# Ranking minibinder variants against ribosomal protein uS9

The starting design is a helical minibinder of 89 residues, modelled against small ribosomal subunit protein uS9 from Sulfurisphaera tokodaii.

Target sequence: MSQQSQVIITYARRKMARARCYITPGKGRVFVNDIPLEIIPMEVVRMKIMEPLLLAGEKISSSIDAKIYVEGGGVMGQADAARMALARALVKFTGSKELEEIYKVYDRTMLAGDPRQTESEKWMRYSARRWRQKAYR

Starting design: ESLDEKAERIVKRLKGIAPEQKFVLWHLAKNSKELGEKIRKFLEKKMKEYEKKAEKDPNLKINIEMLKKAAEKRPPISIDKLERVVSSQ

Modelled complex:
Amino acid sequence: MSQQSQVIITYARRKMARARCYITPGKGRVFVNDIPLEIIPMEVVRMKIMEPLLLAGEKISSSIDAKIYVEGGGVMGQADAARMALARALVKFTGSKELEEIYKVYDRTMLAGDPRQTESEKWMRYSARRWRQKAYR
Amino acid sequence: ESLDEKAERIVKRLKGIAPEQKFVLWHLAKNSKELGEKIRKFLEKKMKEYEKKAEKDPNLKINIEMLKKAAEKRPPISIDKLERVVSSQ
Repeated sequence: MSQQSQVIITYARRKMARARCYITPGKGRVFVNDIPLEIIPMEVVRMKIMEPLLLAGEKISSSIDAKIYVEGGGVMGQADAARMALARALVKFTGSKELEEIYKVYDRTMLAGDPRQTESEKWMRYSARRWRQKAYR
Repeated sequence: ESLDEKAERIVKRLKGIAPEQKFVLWHLAKNSKELGEKIRKFLEKKMKEYEKKAEKDPNLKINIEMLKKAAEKRPPISIDKLERVVSSQ
């Protein structure tokens, strides 16, 4: 039995905007808040989110599906957060150090953020949810 | 290691890098005074090959033009950073 596909989840934040990205093996379909990336109307937003895919190359970008969810902040902050979450997802998915280094030299903000900070945010969210459920003890 | 030997090693490793990535690296490298002619000529050759491919694909042509403009806003790539890109480190 070949190894099962797994969903890789990444998170990113830019100012008050937050993004999460779900990436799986697929056919190159990328969505942002359920809107296909290629039809997002603002060119600057669309291009910013496309950058990680273009840099990864057609072979990698056509082999994945990604769903990105953004909330909070303004439009450009959301675009930055979405780009960052997608770039992190692609590095995790491919395991490619070459891709990671390309992202860093292209734009230092593409993978910005501390991986421990991202884990801390997940831990804080988990604790808050647990706090609400645990109120009677 | 001589400068020529370093340049040959880097060019050899660049052959294994995706065409899209070599395209971006050219636009980061074209104004870099640190890189030798061997590296720049190799990347330029690969950039031109990729541009010819893009001439046959209008969507790709639009996308790479935008990516080129974004890359041109970045500082020129140093030889140390280029070496990091091509190494498993």

The binder sits on a largely hydrophobic patch formed by target Met47, Leu54, Leu55, Ile102, Val105 and Tyr106. It covers this patch with side chains that include Val24 and Leu25 from helix 2, Met66 and Leu67 from helix 4, and Val85 from helix 5. Among its polar residues, Gln21 and Arg74 hydrogen-bond to the target backbone, while Arg74 and Arg84 form salt bridges with target Asp107 and Glu101, respectively.

Each mutant carries substitutions in the binder and is compared with the running best, initially the starting design. Every structure, gain and loss described here is a computational estimate, not a measurement.

## Ile77→Trp + Arg84→His

This mutant ranks far lower than the starting design. Loop residue Ile77 originally rests against target Val105, and Arg84 pairs with target Glu101. Tryptophan is much bulkier than isoleucine, while histidine is shorter than arginine and mostly uncharged. Either could be responsible, but the mutant has no reliable modelled placement to inspect.

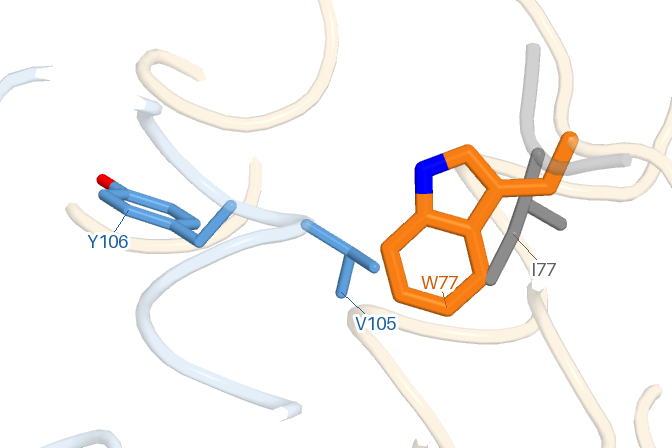
Ile77→Trp is overlaid on the earlier pose near target Val105 and Tyr106, with the old side chain gray, the new one orange and target residues blue. Throughout, dashed lines are the polar contacts of just the one model drawn; some don't hold up in repeat predictions, and the text doesn't count them.

## Leu25→Phe + Arg84→Gln

Computed binding goes down sharply. Leu25 normally lies against target Ile102, where a rigid aromatic ring may fit poorly, and neutral glutamine cannot reproduce the salt bridge to target Glu101. Both explanations are inferences, since the new pose is uncertain.

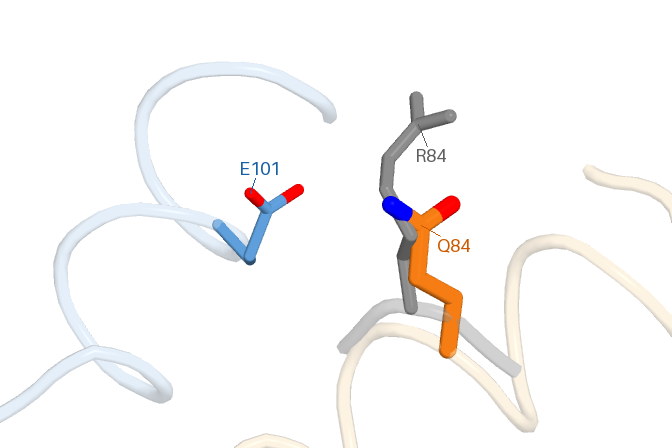
Arg84→Gln is shown with target Glu101.

## Gln21→Arg + Leu25→Gly

The pair is predicted to be very damaging. Gln21 ordinarily hydrogen-bonds to the backbone of target Leu55 and leans on target Ile102. Arginine may be too long for that arrangement, while glycine removes the neighbouring leucine contact and tends to destabilize helices. No dependable pose emerges.

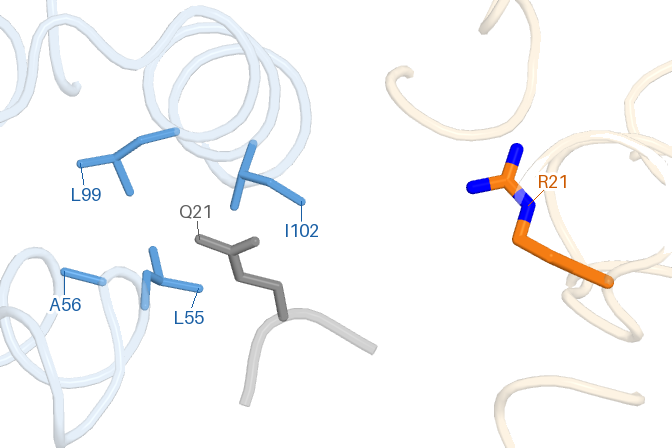
Gln21→Arg is overlaid on the earlier pose among target Leu55, Ala56, Leu99 and Ile102.

## Ile62→Lys + Ser88→Glu

This mutant comes out ahead in the prediction. Position 62, in helix 4, has no persistent target contact as either isoleucine or lysine. Loop residue Ser88 grazes target Lys97, whereas its replacement finds no lasting partner. Elsewhere, binder Ala70 gains a contact with target Glu51.

Charged side chains may suit these positions, but their contacts do not explain the gain. Both substitutions are carried forward in the new running best.

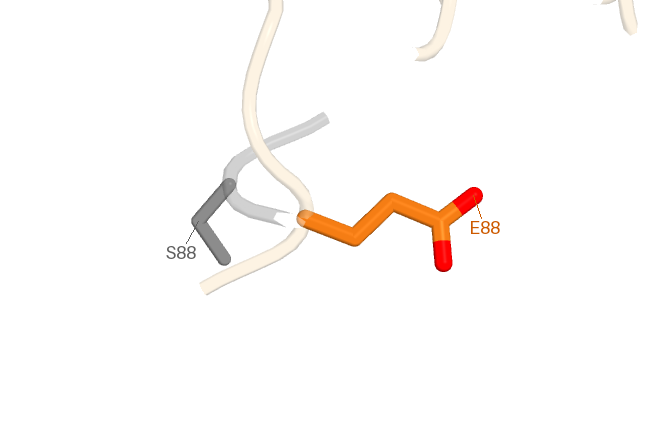
Ser88→Glu is shown with the old binder overlaid on the new pose and no target residue near enough to draw.

## Ile17→Arg + Gln21→Val

The prediction puts this mutant far behind the running best, which stands. Before the change, loop residue Ile17 brushes target Glu98 and Ile102, and Gln21 hydrogen-bonds to the backbone of target Leu55 and Ala56. Valine's side chain cannot make those bonds, a plausible cost. With the new pose unresolved, the part played by Arg17 is unknown.

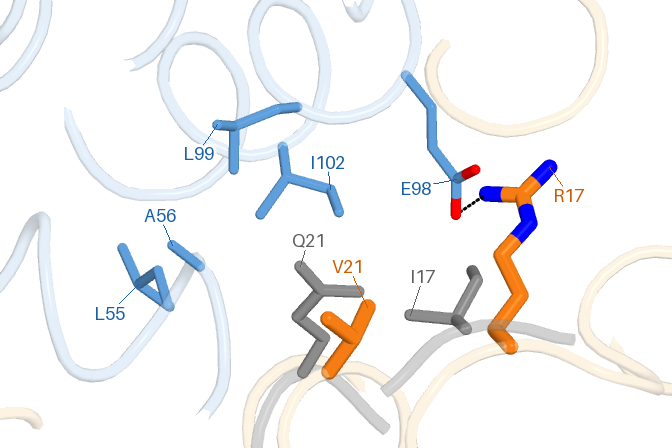
Gln21→Val and Ile17→Arg appear with target Leu55, Ala56, Glu98, Leu99 and Ile102.

## Asn59→Thr + Arg84→Lys

Computed binding falls steeply. Asn59, in helix 4, hydrogen-bonds to target Glu58, but threonine makes no sustained contact. Lys84 keeps the positive charge yet only skims target Glu101, without the salt bridge. Arginine's reach and broad charged tip may therefore matter, although the two losses cannot be separated.

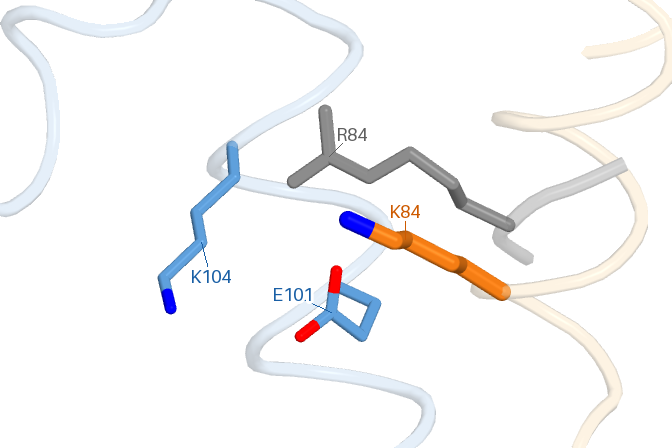
Arg84→Lys is shown beside target Glu101 and Lys104.

## Leu25→Arg + Arg84→Val

This combination ranks much lower. In the running best, Leu25 lightly touches target Val105, so arginine would bring a charge close to a nonpolar surface. Valine at 84 would meanwhile deprive target Glu101 of its partner. The mutant's own contacts cannot be assigned with confidence.

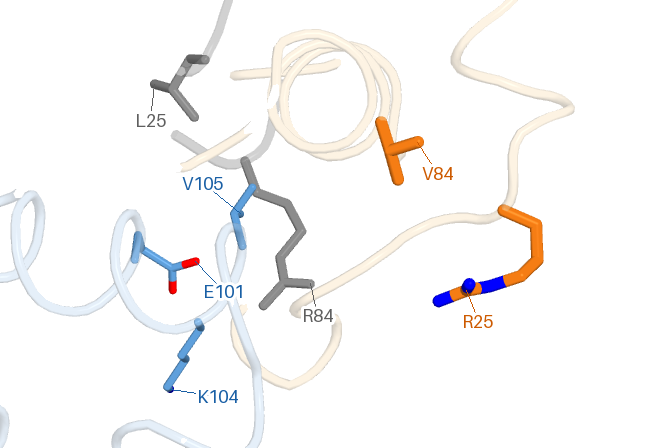
Arg84→Val and Leu25→Arg are overlaid on the earlier pose near target Glu101, Lys104 and Val105.

## Ala71→Ile + Arg74→Asn

Together these substitutions are predicted to be severely damaging. From its loop, Arg74 reaches the backbone of target Tyr106 and the charge of target Asp107, which short, neutral asparagine is unlikely to match. Ala71, in helix 4, just meets target Tyr106 and may lack room to grow. The resulting pose is unreliable.

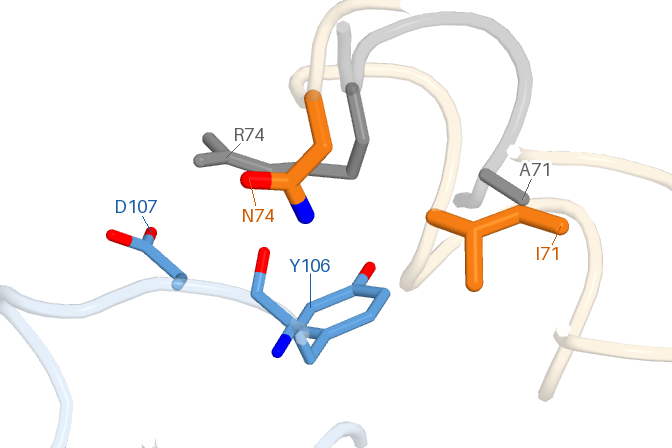
Arg74→Asn and Ala71→Ile are overlaid on the earlier pose beside target Tyr106 and Asp107.

## Glu20→Asp + Gln21→Arg

The mutant comes out far behind in the prediction. Glu20, in helix 2, lies against target Gly57 and hydrogen-bonds to the backbone of target Glu58, close to that residue's negative charge. Aspartate keeps the like charge with less reach, and Arg21 may disrupt the adjacent backbone bonds. No clear pose is available to check either idea.

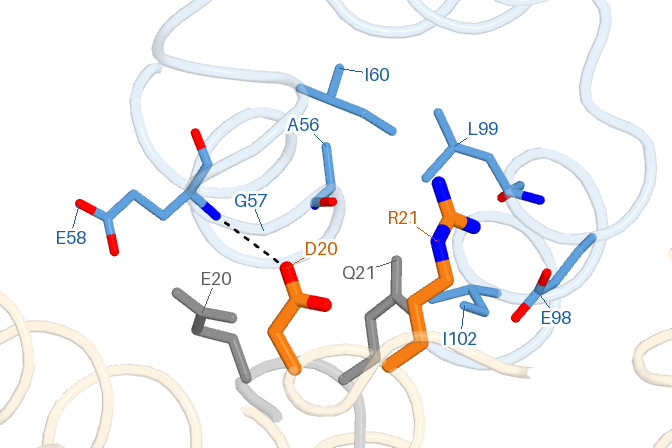
Gln21→Arg and Glu20→Asp appear with target residues including Ala56, Gly57, Glu58 and Ile102.

## Asn59→Asp + Arg74→Asn

Computed binding drops by a wide margin. Aspartate would put a negative charge where Asn59 meets target Glu58, and asparagine at 74 removes the charge that pairs with target Asp107. Poorer charge matching is a reasonable inference, though the mutant's placement is uncertain.

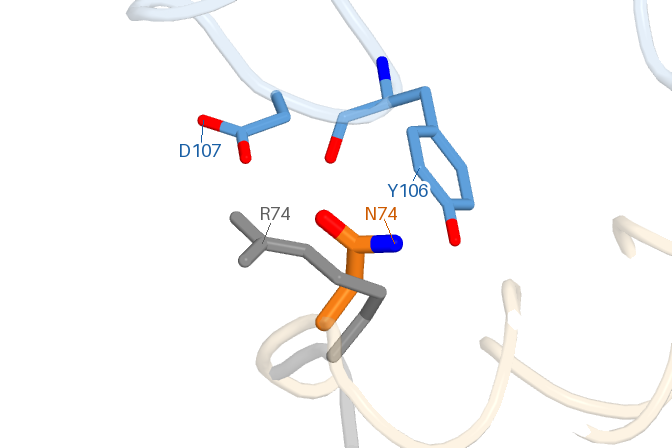
Arg74→Asn is overlaid on the earlier pose with target Tyr106 and Asp107.

## Ala18→Ile + Arg84→Pro

This pair ranks far below the running best. Loop residue Ala18 sits at the edge of target Ala56 and Gly57, where isoleucine could be crowded. Proline cannot form the salt bridge to target Glu101 and may also distort helix 5. The prediction yields no trustworthy complex.

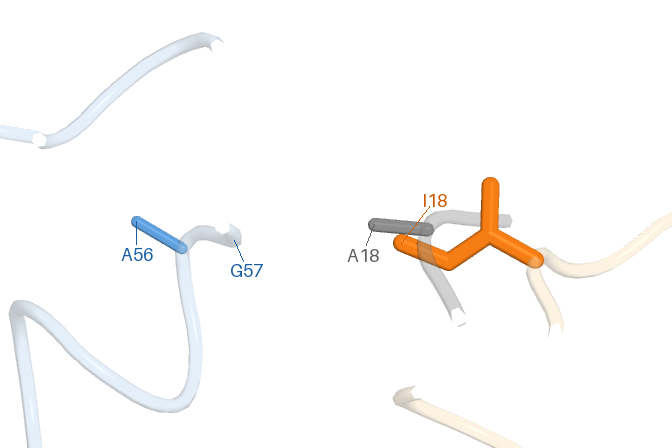
Ala18→Ile is overlaid on the earlier pose next to target Ala56 and Gly57.

## Glu20→Val + Ala70→Lys

Computed binding goes up. Ala70, in helix 4, simply rests against target Glu51. Lysine keeps that contact, adds a salt bridge to it and lies against target Tyr106, despite the nearby positive charges of target Lys48 and Arg83. Val20 gives up a backbone hydrogen bond but removes the like charge beside target Glu58, and lightly touches target Leu54, Leu55 and Gly57. Better charge matching at either site may explain the gain.

Other contacts shift too. Binder Leu28 now meets target Val105, and binder Lys62 forms a salt bridge with target Glu43, though close to the positive target Arg46. Binder Val24 loses target Tyr106, and binder Asn59 loses target Glu58. Both substitutions join the running best.

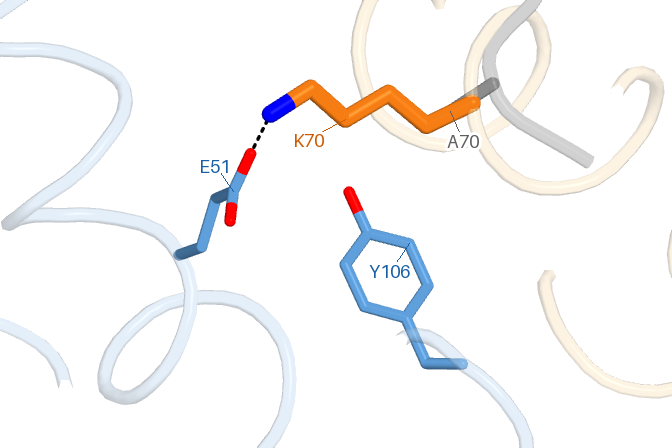
Ala70→Lys is shown with target Glu51 and Tyr106, with the old binder overlaid on the new pose.

## Val24→Phe + Val85→Arg

The prediction finds this pair highly damaging. Val24 fits against target Leu55, and Val85 against target Glu101, Ile102 and Val105. Both replacements are much larger, and arginine also brings charge into a partly hydrophobic site. Crowding is plausible, but the new pose is too uncertain to show it.

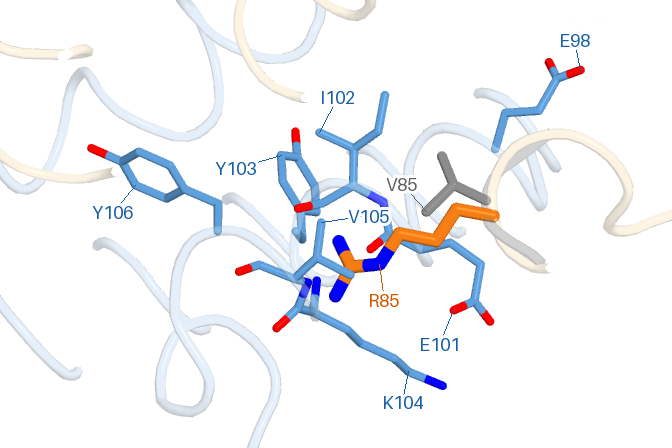
Val85→Arg is overlaid on the earlier pose among target residues including Glu101, Ile102 and Val105.

## Leu28→Trp + Arg84→Gln

This mutant ranks much lower. Leu28, in helix 2, contacts target Val105, where tryptophan may be too large, and glutamine again removes the charge facing target Glu101. The binder has no well-defined position in the resulting model.

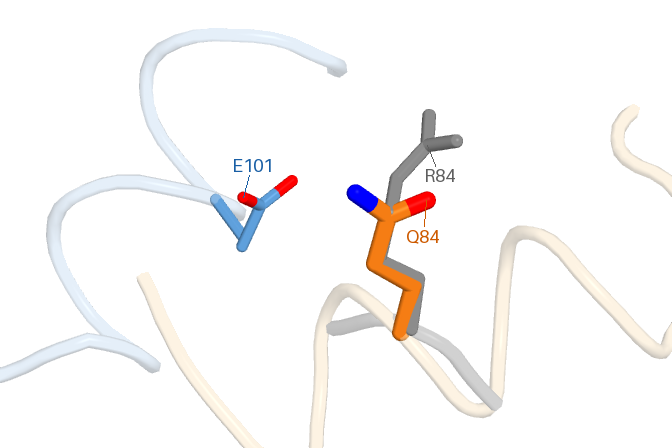
Arg84→Gln is overlaid on the earlier pose beside target Glu101.

## Gln21→Val + Val85→Ile

Computed binding goes down greatly. Val21 still contacts target Ile102 but loses the hydrogen bond to the backbone of target Leu55. Ile85 keeps target Glu101 and Val105 while losing Ile102.

Binder Leu25 and Arg74 gain contacts with target Ile102 and Tyr106, respectively, although Arg74 also approaches the like charge of target Arg108. The added packing apparently cannot offset the losses, and the missing hydrogen bond is a likely contributor.

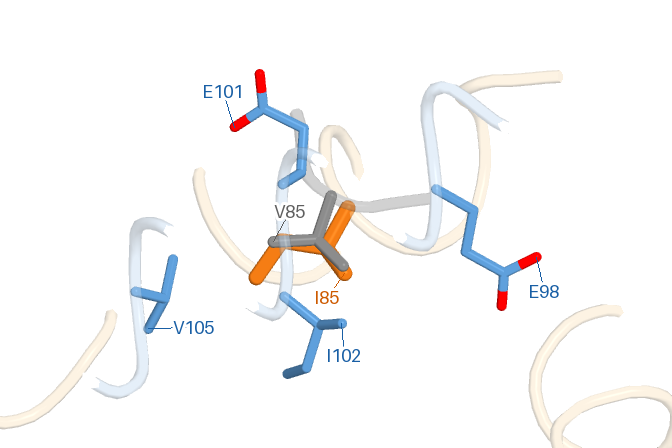
Val85→Ile appears with target Glu98, Glu101, Ile102 and Val105.

## Val20→Lys + Arg74→Gln

This combination falls far behind in the prediction. Lysine would introduce charge where Val20 grazes target Leu54 and Leu55. Arg74 hydrogen-bonds to the backbone of target Val105 in the running best, and glutamine may not reach that far. The new contacts remain undetermined.

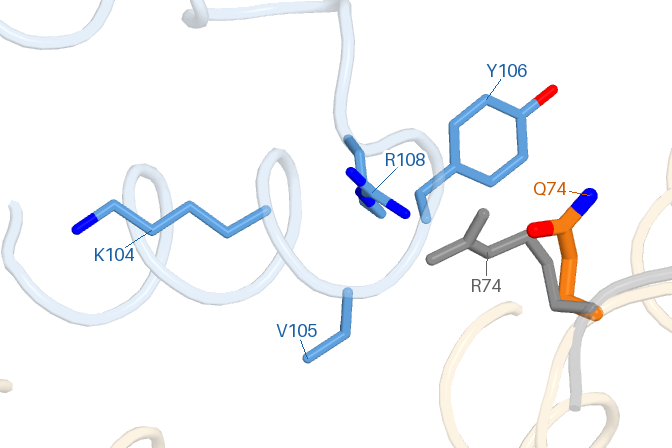
Arg74→Gln is overlaid on the earlier pose near target Lys104, Val105, Tyr106 and Arg108.

## Met66→Leu + Ile77→Trp

These substitutions are predicted to be strongly damaging. Met66 lies across target Met47 and Glu51, a surface that branched leucine may follow less easily. Ile77 only brushes target Val105, but that need not mean there is room for tryptophan. Without a credible pose, the cause stays open.

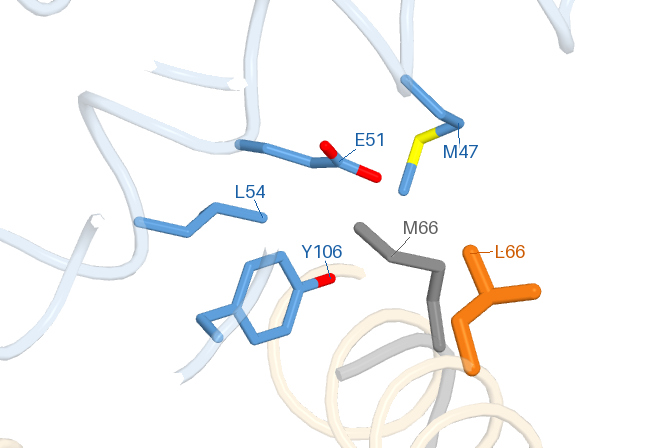
Met66→Leu is overlaid on the earlier pose with target Met47, Glu51, Leu54 and Tyr106.

## The overall best design

The best design carries Glu20→Val + Ile62→Lys + Ala70→Lys + Ser88→Glu. It ranks far higher than the start, and its interface is predicted with confidence.

Final sequence: ESLDEKAERIVKRLKGIAPVQKFVLWHLAKNSKELGEKIRKFLEKKMKEYEKKAEKDPNLKKNIEMLKKKAEKRPPISIDKLERVVSEQ

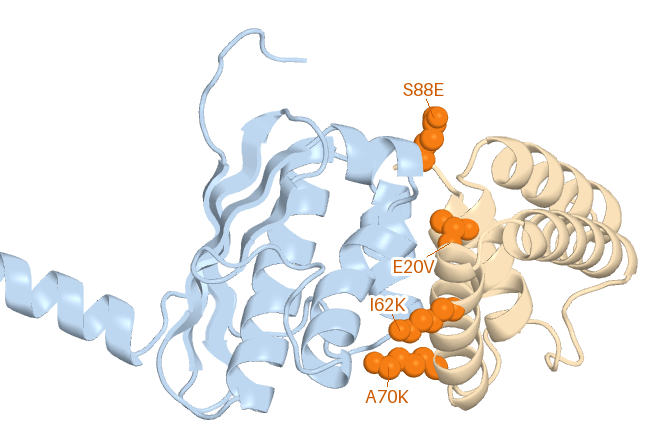
The whole final complex shows the target in pale blue and the binder in pale orange, with side chains that differ from the start as orange spheres.

## What this target wants from a binder

The predictions favor moderately sized nonpolar side chains over the hydrophobic patch. Binder Val24 and Leu67 cover target Leu55, binder Leu28 and Val85 cover target Val105, and binder Met66 covers target Met47. Binder Asn63 and Lys81 add packing against target Leu54 and Val105, respectively.

Around this patch, they favor long polar side chains: binder Gln21 and Arg74 for hydrogen bonds to the target backbone, and binder Lys62, Lys70 and Arg84 for salt bridges to target Glu43, Glu51 and Glu101, respectively. The top-ranked design also has a small neutral residue at binder position 20.

Because the substitutions come in pairs, individual effects remain inferences. With that limit, the predictions argue against replacing binder Gln21, Arg74 or Arg84, even with lysine at 84. They also disfavor adding bulky aromatics or charges over the hydrophobic patch, and placing glycine or proline in the contacting helices.